# Mutating a minibinder against a teleost galectin

The target is a galectin from teleost fish.

Target sequence: MLITINGQVKPNAKMFTVDFLRGKDIAFHFNPRFNEGGKQAIVRNHKMGDRWGKEERGIQTQFPFVPNTPFEMKILCTFNEFKVAVNNTQVLEFKHRIRELSQINRLSIYNDINLASVRAETLP

Starting binder sequence: MSSRKKTIKIIEFEVPENSVTIDLDPEFLEGLLEEIRKSGSKDYDGFRYEIKKETENSVTLVPTKLPN

Modelled complex:
């Protein structure tokens, strides 16, 4: 499954969030933050049974989101992980913690973002 | 002669702004599309969905906010 998000970070954004959901649980929480103690970070986690797991923060590139600038983000769910690319550059991977992949069937996008489109496609 | 099986591989939502929650369950999406094809549109969760474009393997939906 490949998700393509075309959007634009709002001016003076504090954060935005993409959640891949399994019922009430969050299989993949993707949370770019624009000023966390004066620094930019992308926080990832899962939530199960109303409890957050361990945060992951490493990224493979510089922070890819520019306020007030359109972007294209692709999120690929493979058998082993989510892979996130922004403007055709891979930024991070997140190993699956919730492994019932067929039950991860809702997507929520919110906070300081303007959306143009969300595309969902199944790959062979 | 057998026709090609039509399998929707791509669904696109043209979302103008703000937050969205999208159900990607295949059975839900199949039912939504079926109702739009029969009736021209489908109202769901505060939006009216219409098909903007459809090809052999893709559909583009346009949600329009319903009046409060």
């Amino acid at each position: 499954m490949l998700i393509t998000i075309n959007g634009q970070v709002k001016p003076n954004a504090k954060m935005f969030t993409v959640d891949f959901l399994r019922g009430k649980d969050i299989a993949f929480h993707f949370n770019p933050r624009f000023n966390e103690g004066g620094k930019q970070a992308i926080v990832r986690n899962h939530k199960m049974g109303d409890r957050w797991g361990k945060e992951e923060r490493g990224i493979q590139t510089q922070f890819p989101f520019v306020p007030n600038t359109p972007f294209e983000m692709k999120i690929l769910c493979t058998f082993n992980e989510f892979k996130v690319a922004v403007n055709n550059t891979q930024v991070l991977e997140f190993k699956h913690r919730i492994r019932e992949l067929s039950q991860i069937n809702r997507l929520s996008i919110y906070n300081d973002i303007n959306l143009a489109s969300v595309r969902a496609e199944t790959l062979p | 002669m057998s026709s090609r099986k039509k399998t929707i591989k791509i669904i696109e939502f043209e979302v103008p702004e703000n937050s969205v929650t999208i159900d990607l369950d295949p059975e839900f999406l199949e039912g939504l599309l079926e109702e739009i094809r029969k009736s021209g549109s489908k109202d769901y969760d505060g939006f009216r969905y219409e098909i903007k474009k459809e090809t052999e393997n893709s559909v583009t939906l346009v949600p329009t906010k319903l009046p409060n």

All structures and effects described here come from a model's prediction of the interface, not from measurement.

## Leu24 to Gln

With the starting design as parent, the predicted binding outcome for Leu24 to Gln is a large loss. In the parent, this loop leucine rests against target Asn105 and Ala120 and shares a backbone hydrogen bond with Asn105. The variant cannot be placed reliably on the target, but a plausible inference is that a polar amide replaces the hydrophobic contact poorly.

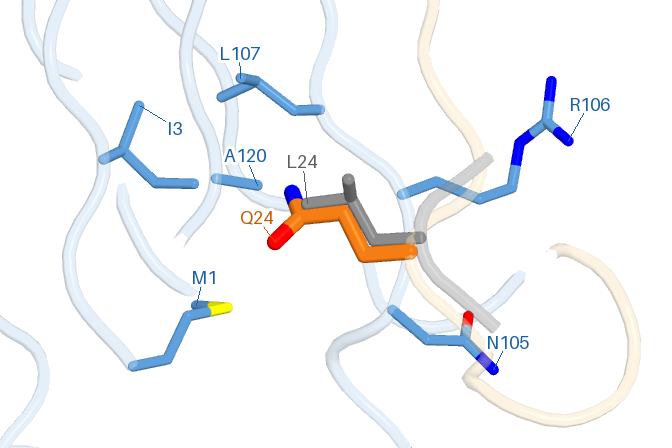
Leu24 to Gln, with the old side chain gray, the new one orange, and target residues including Asn105 and Ala120 blue. Here and below, any dashes link polar atoms that lie close in one sampled model; the discussion ignores those that don't recur across predictions.

## Ile11 to Thr and Glu14 to Ala

If Ile11 to Thr and Glu14 to Ala are introduced into the binder's first strand, binding is expected to stay about the same. Position 11 keeps its backbone hydrogen bond with target Ala120. Glu14 only grazes target Ala116 and Ser117, and alanine still grazes Ala116, so little seems to be at stake. Neither mutation is kept.

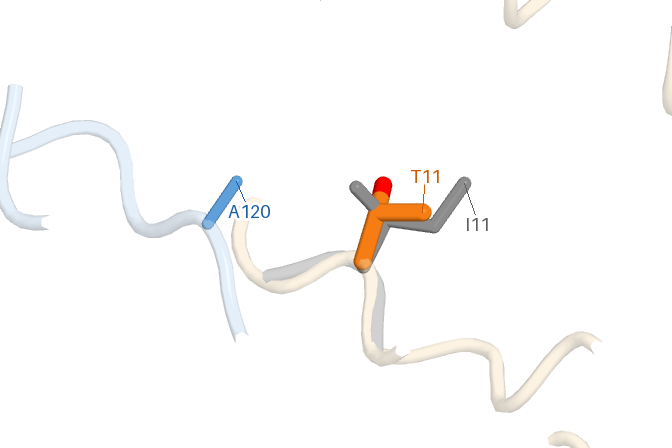
Ile11 to Thr beside target Ala120.

## Val15 to Ser and Asp23 to Ser

Val15 to Ser in the first strand, paired with Asp23 to Ser in the second, seems not to matter for predicted binding. Ser15 keeps the backbone bond to target Ala116 but gives up packing against Leu115, while Ser23 only brushes target Asn105 and Arg106. Binder Glu17 also loses its backbone bond to Leu115. New contacts from binder Ile22 to target Leu107 and binder Leu24 to target Met1 may compensate. The parent stays.

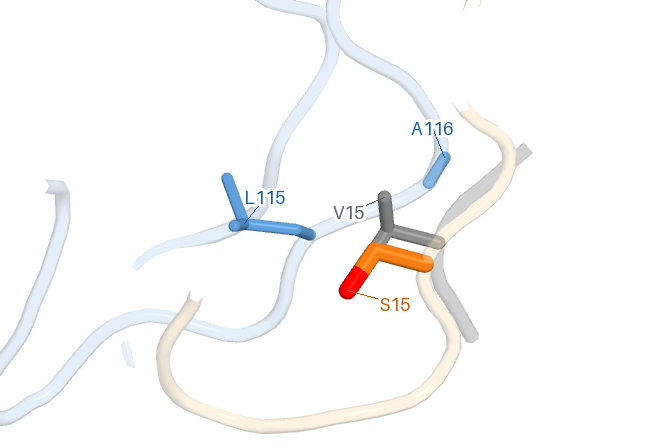
Val15 to Ser beside target Leu115 and Ala116.

## Glu12 to Lys

With Glu12 to Lys, modelled affinity stays put, and the parent is retained. This first-strand glutamate lies against target Ser117 and Arg119. Lysine keeps only the Ser117 contact, and binder Glu17 loses its backbone bond to target Leu115. Since charge reversal is tolerated, attraction between Glu12 and Arg119 probably contributes little.

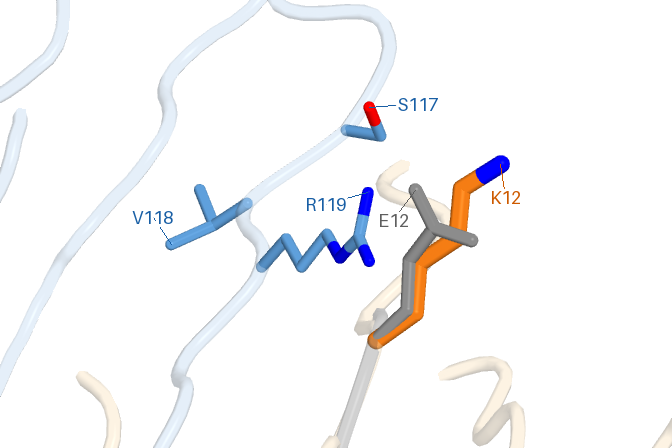
Glu12 to Lys beside target Ser117, Val118 and Arg119.

## Ile11 to Lys and Glu12 to Arg

Against the parent, the computed outcome for Ile11 to Lys with Glu12 to Arg is a large loss of binding. The original residues meet target Ser117, Arg119 and Ala120, whereas the variant has no dependable pose. Adjacent positive charges near Arg119 could be unfavorable, as could losing an isoleucine that suits a strand. The pair cannot separate these ideas.

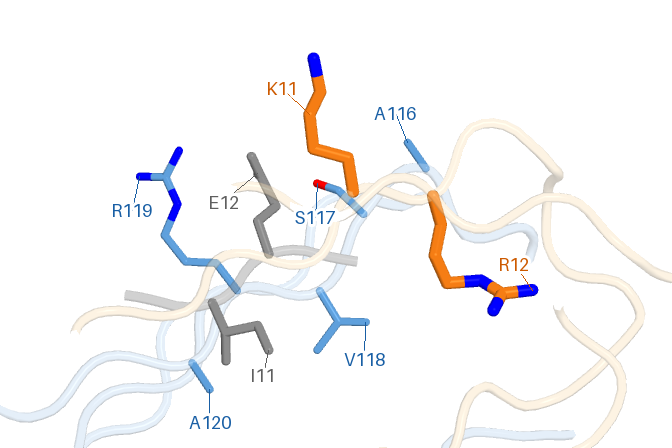
Ile11 to Lys and Glu12 to Arg, overlaid on the parent's pose beside target Ala116 through Ala120.

## Glu12 to Met

If Glu12 to Met is introduced, predicted binding hardly changes. Methionine stays against target Arg119 but leaves Ser117. Elsewhere, binder Phe13 gains packing with target Val118 and binder Asp45 forms a salt bridge with target Arg106, while binder Glu17 loses its backbone bond to Leu115. These shifts apparently balance, and the parent stands.

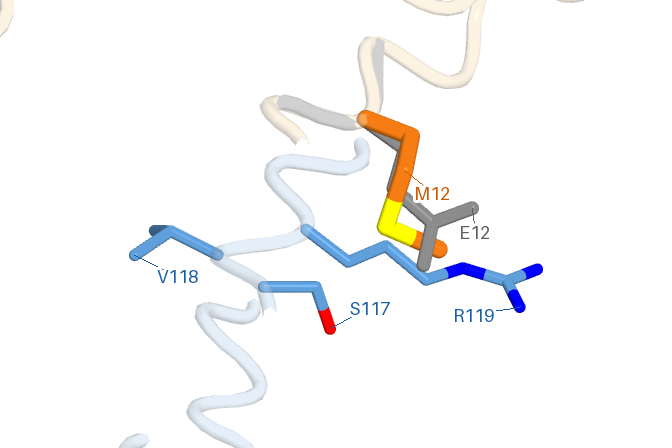
Glu12 to Met beside target Ser117, Val118 and Arg119.

## Glu12 to Val and Val15 to Ile

Glu12 to Val with Val15 to Ile appears neutral for modelled binding and is not kept. Val12 touches target Arg119 but no longer Ser117. The larger Ile15 reaches target Val118 as well as Leu115, and binder Asn18 meets target Lys10. Added contacts need not add predicted affinity.

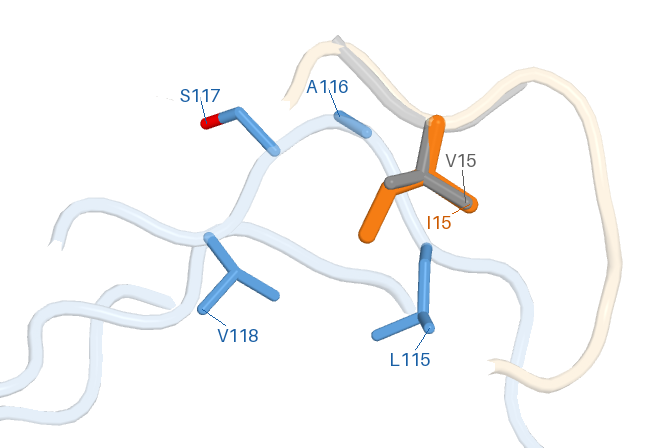
Val15 to Ile beside target Leu115 through Val118.

## Glu12 to Arg and Glu17 to Lys

With Glu12 to Arg and Glu17 to Lys, affinity is predicted to decrease. In the binder's loop, Lys17 preserves the backbone bond to target Leu115. Arg12 gives up glutamate's packing and puts its positive charge close to target Arg119. Repulsion is plausible, but lysine at position 12 is tolerated, so arginine's shape or the mutation at 17 may also matter.

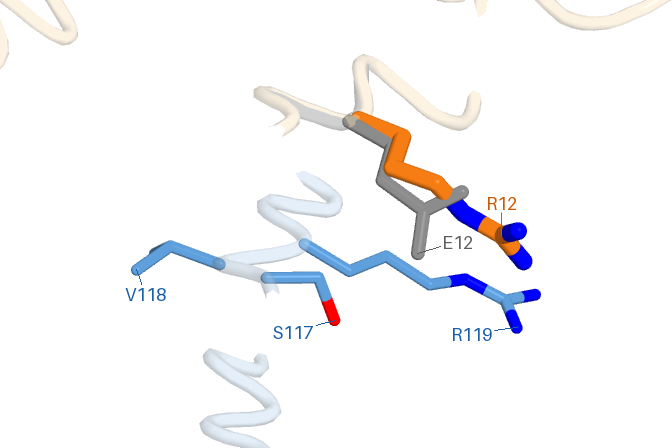
Glu12 to Arg beside target Ser117, Val118 and Arg119.

## Ile10 to Met and Ser19 to Asn

The predicted outcome for Ile10 to Met with Ser19 to Asn is a wash, leaving the parent in place. First-strand position 10 still lies against target Arg119 and Glu121, and loop position 19 against target Tyr110. Binder Asn18 gains contact with target Lys10. Both replacements seem able to do the original residues' jobs.

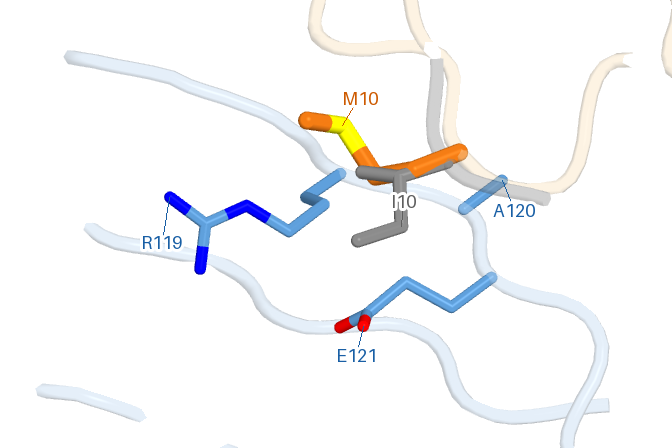
Ile10 to Met beside target Arg119, Ala120 and Glu121.

## Phe13 to Arg and Val20 to Met

If Phe13 to Arg and Val20 to Met enter the first and second strands respectively, binding is expected to weaken. Arg13 loses the backbone bond to target Val118. Met20 keeps its backbone bond to target Ile109 and its contact with Leu115, but its side chain trades Ile109 for Val118.

Despite new packing by binder Ile22 and Leu24, binder Thr21, Asp23 and Asp25 lose their respective interactions with target Ser108, Arg106 and Asn105. Both strands appear disturbed, and either mutation could be responsible.

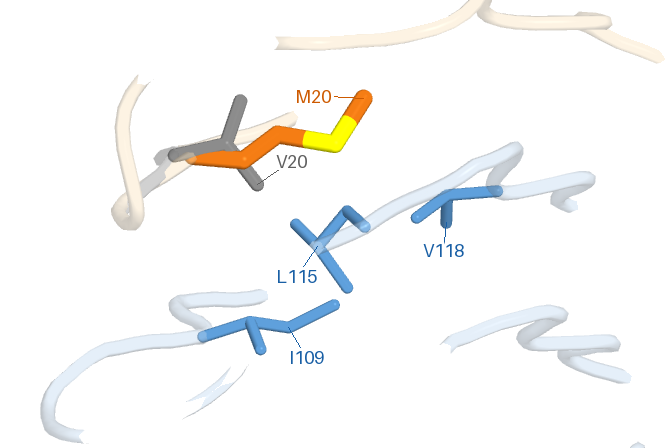
Val20 to Met beside target Ile109, Leu115 and Val118.

## Ile11 to Val and Asp23 to Asn

Ile11 to Val with Asp23 to Asn seems to help predicted binding, and this variant becomes the parent. Val11 retains the backbone bond to target Ala120, and Asn23 lies against target Arg106 as aspartate does, suggesting that a negative charge is unnecessary there. Binder Asn18 gains contact with target Lys10, but that also happens in neutral variants. The contacts do not explain the gain or assign it to either mutation.

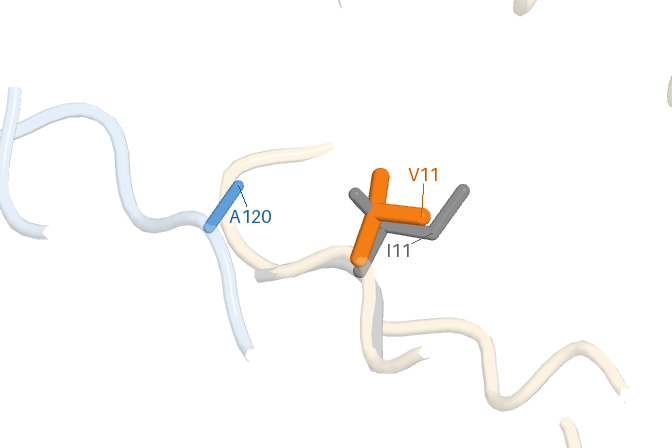
Ile11 to Val beside target Ala120.

## Val15 to Tyr and Asp25 to Ser

With Val15 to Tyr and Asp25 to Ser, computed affinity falls sharply. Tyr15 keeps the backbone bond to target Ala116 but loses packing against Leu115. In the loop, Ser25 stays against target Asn105, with a backbone hydrogen bond replacing aspartate's side-chain one. The Ser15 variant loses the Leu115 contact without penalty, so tyrosine's bulk or the change at 25 is a likelier cause.

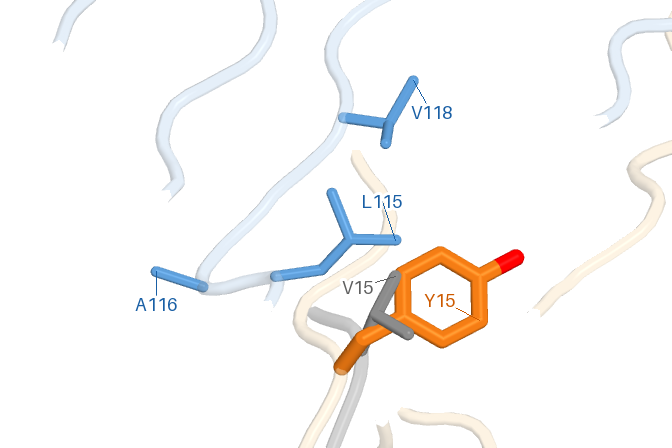
Val15 to Tyr beside target Leu115, Ala116 and Val118.

## Val20 to Ile

Compared with the parent, the predicted binding outcome for Val20 to Ile is a gain, and the mutation is carried forward. The backbone bond to target Ile109 persists, and binder Asp25 gains one with target Asn105. Yet valine's packing against target Ile109 and Leu115 disappears, so the contacts do not show a better-filled pocket. Isoleucine adds a carbon while keeping the branched shape that favors strands, and may subtly change how this strand sits.

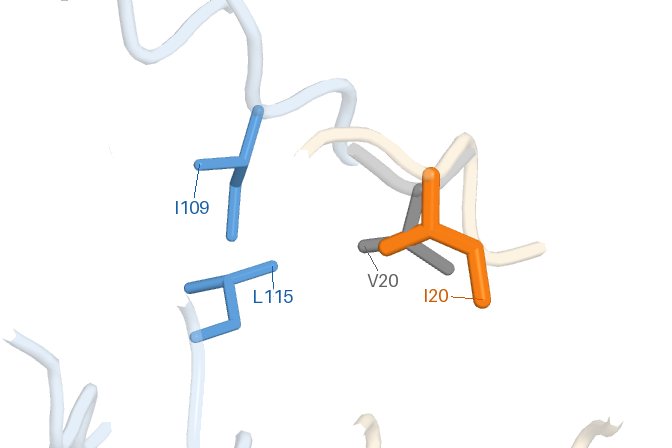
Val20 to Ile beside target Ile109 and Leu115.

## Phe13 to Thr and Asn23 to Glu

If Phe13 to Thr and Asn23 to Glu are introduced, modelled binding weakens. Thr13 keeps the backbone bond to target Val118, and Glu23 remains against target Arg106. Binder Thr21, Ile22 and Leu24 gain contacts, but Leu24 leaves target Ala120, and binder Asp25 loses its packing and backbone bond with target Asn105. This loosened loop or the missing aromatic ring may outweigh any attraction between Glu23 and Arg106.

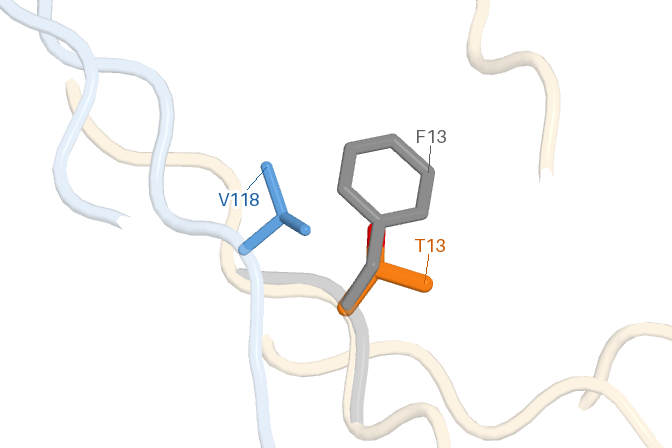
Phe13 to Thr beside target Val118.

## Ile10 to Thr

Ile10 to Thr seems to make no difference to predicted binding, so the parent remains. Threonine lies against target Arg119 and Glu121 just as isoleucine does. This site between charged residues apparently accepts a smaller, more polar side chain.

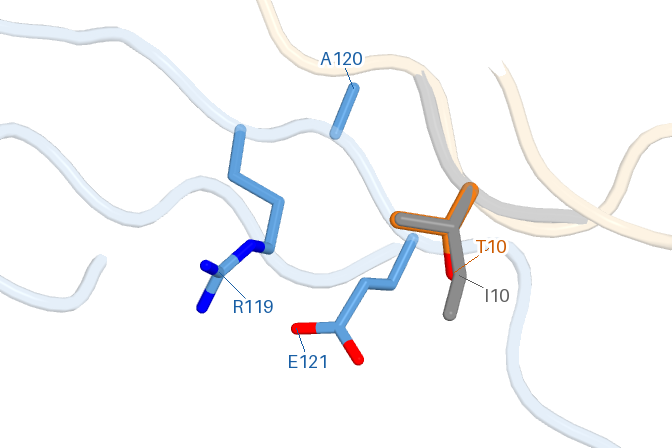
Ile10 to Thr beside target Arg119, Ala120 and Glu121.

## Val15 to Ile and Ile20 to Val

With Val15 to Ile and Ile20 to Val, affinity is expected to drop steeply. Val20 regains its packing against target Ile109 and Leu115, Ile15 adds contact with target Ser117, and binder Glu17 loses its backbone bond to Leu115. Undoing the favorable Ile20 probably accounts for part of the drop. Both Ile15 and the missing bond also occur in neutral variants, so any further cost may depend on the surrounding sequence.

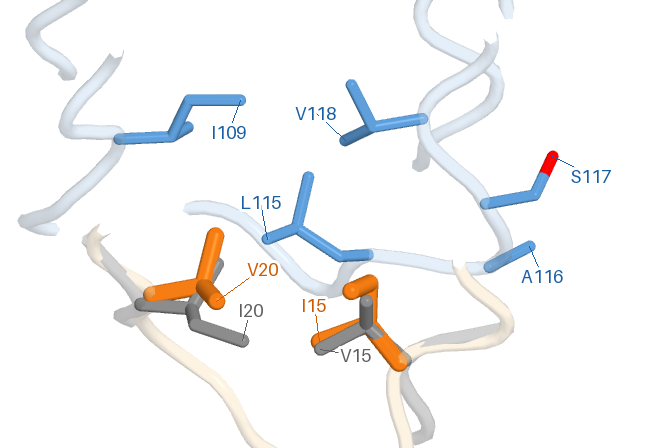
Val15 to Ile and Ile20 to Val beside target Ile109 and Leu115 through Val118.

## Glu14 to Leu and Pro16 to Asn

The computed binding outcome for Glu14 to Leu with Pro16 to Asn is a gain over the parent, and both are kept. Before and after, strand position 14 only skims target Ala116 and Ser117, and loop position 16 hardly reaches target Leu115. The contacts offer no explanation. Removing a charge or releasing proline's backbone constraint might help, but neither is tested alone here.

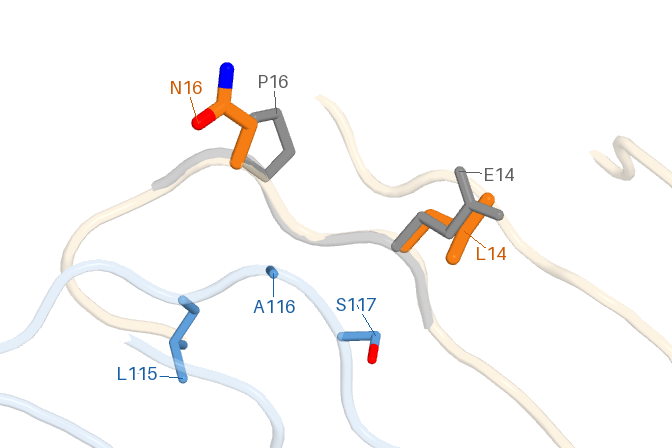
Glu14 to Leu and Pro16 to Asn beside target Leu115, Ala116 and Ser117.

## The final design and what the target favors

The best design combines Ile11 to Val, Glu14 to Leu, Pro16 to Asn, Val20 to Ile and Asp23 to Asn. It is predicted to bind far better than the start, with a confidently modelled interface.

Final binder sequence: MSSRKKTIKIVEFLVNENSITINLDPEFLEGLLEEIRKSGSKDYDGFRYEIKKETENSVTLVPTKLPN

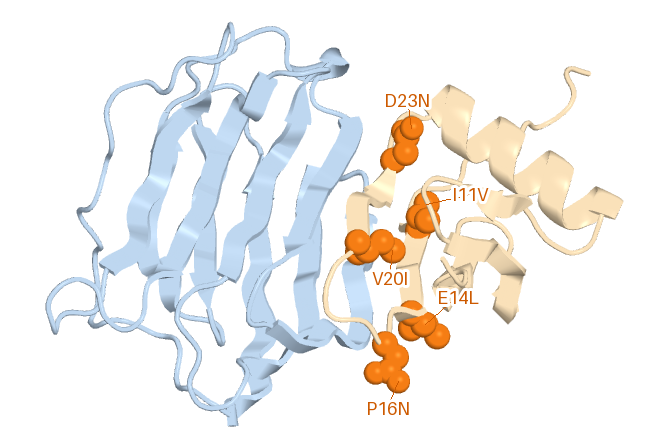
The final complex, with the target pale blue, the binder pale orange and side chains that differ from the start as orange spheres.

The predictions favor a binder whose two strands pair with the target's backbone. Binder positions 9, 11, 13, 15 and 17 hydrogen-bond to target Thr122, Ala120, Val118, Ala116 and Leu115. Positions 20 and 22 pair with target Ile109 and Leu107, and 24 and 25 with Asn105. In the connecting loop, binder Asn18 touches target Lys10 and hydrogen-bonds to Ile113 and Asn114.

The clearest side-chain preferences, each isolated by a single mutation, are hydrophobic: isoleucine over valine at binder position 20, and leucine over glutamine at 24. The favored design also sets Phe13 and Ile22 against target Val118, and a compact Val15 against target Leu115. Its polar Thr21, Asn23 and Asp25 meet target Ser108, Arg106 and Asn105. Val11 with Asn23, and Leu14 with Asn16, are supported only as pairs, while positions 10 and 12 accept varied side chains.

The predictions argue against making position 24 polar or returning 20 to valine. With less certainty, because the mutations come in pairs, they also disfavor arginine at 12 alongside lysine at 11 or 17, replacing Phe13, and combining a bulky tyrosine at 15 with serine at 25.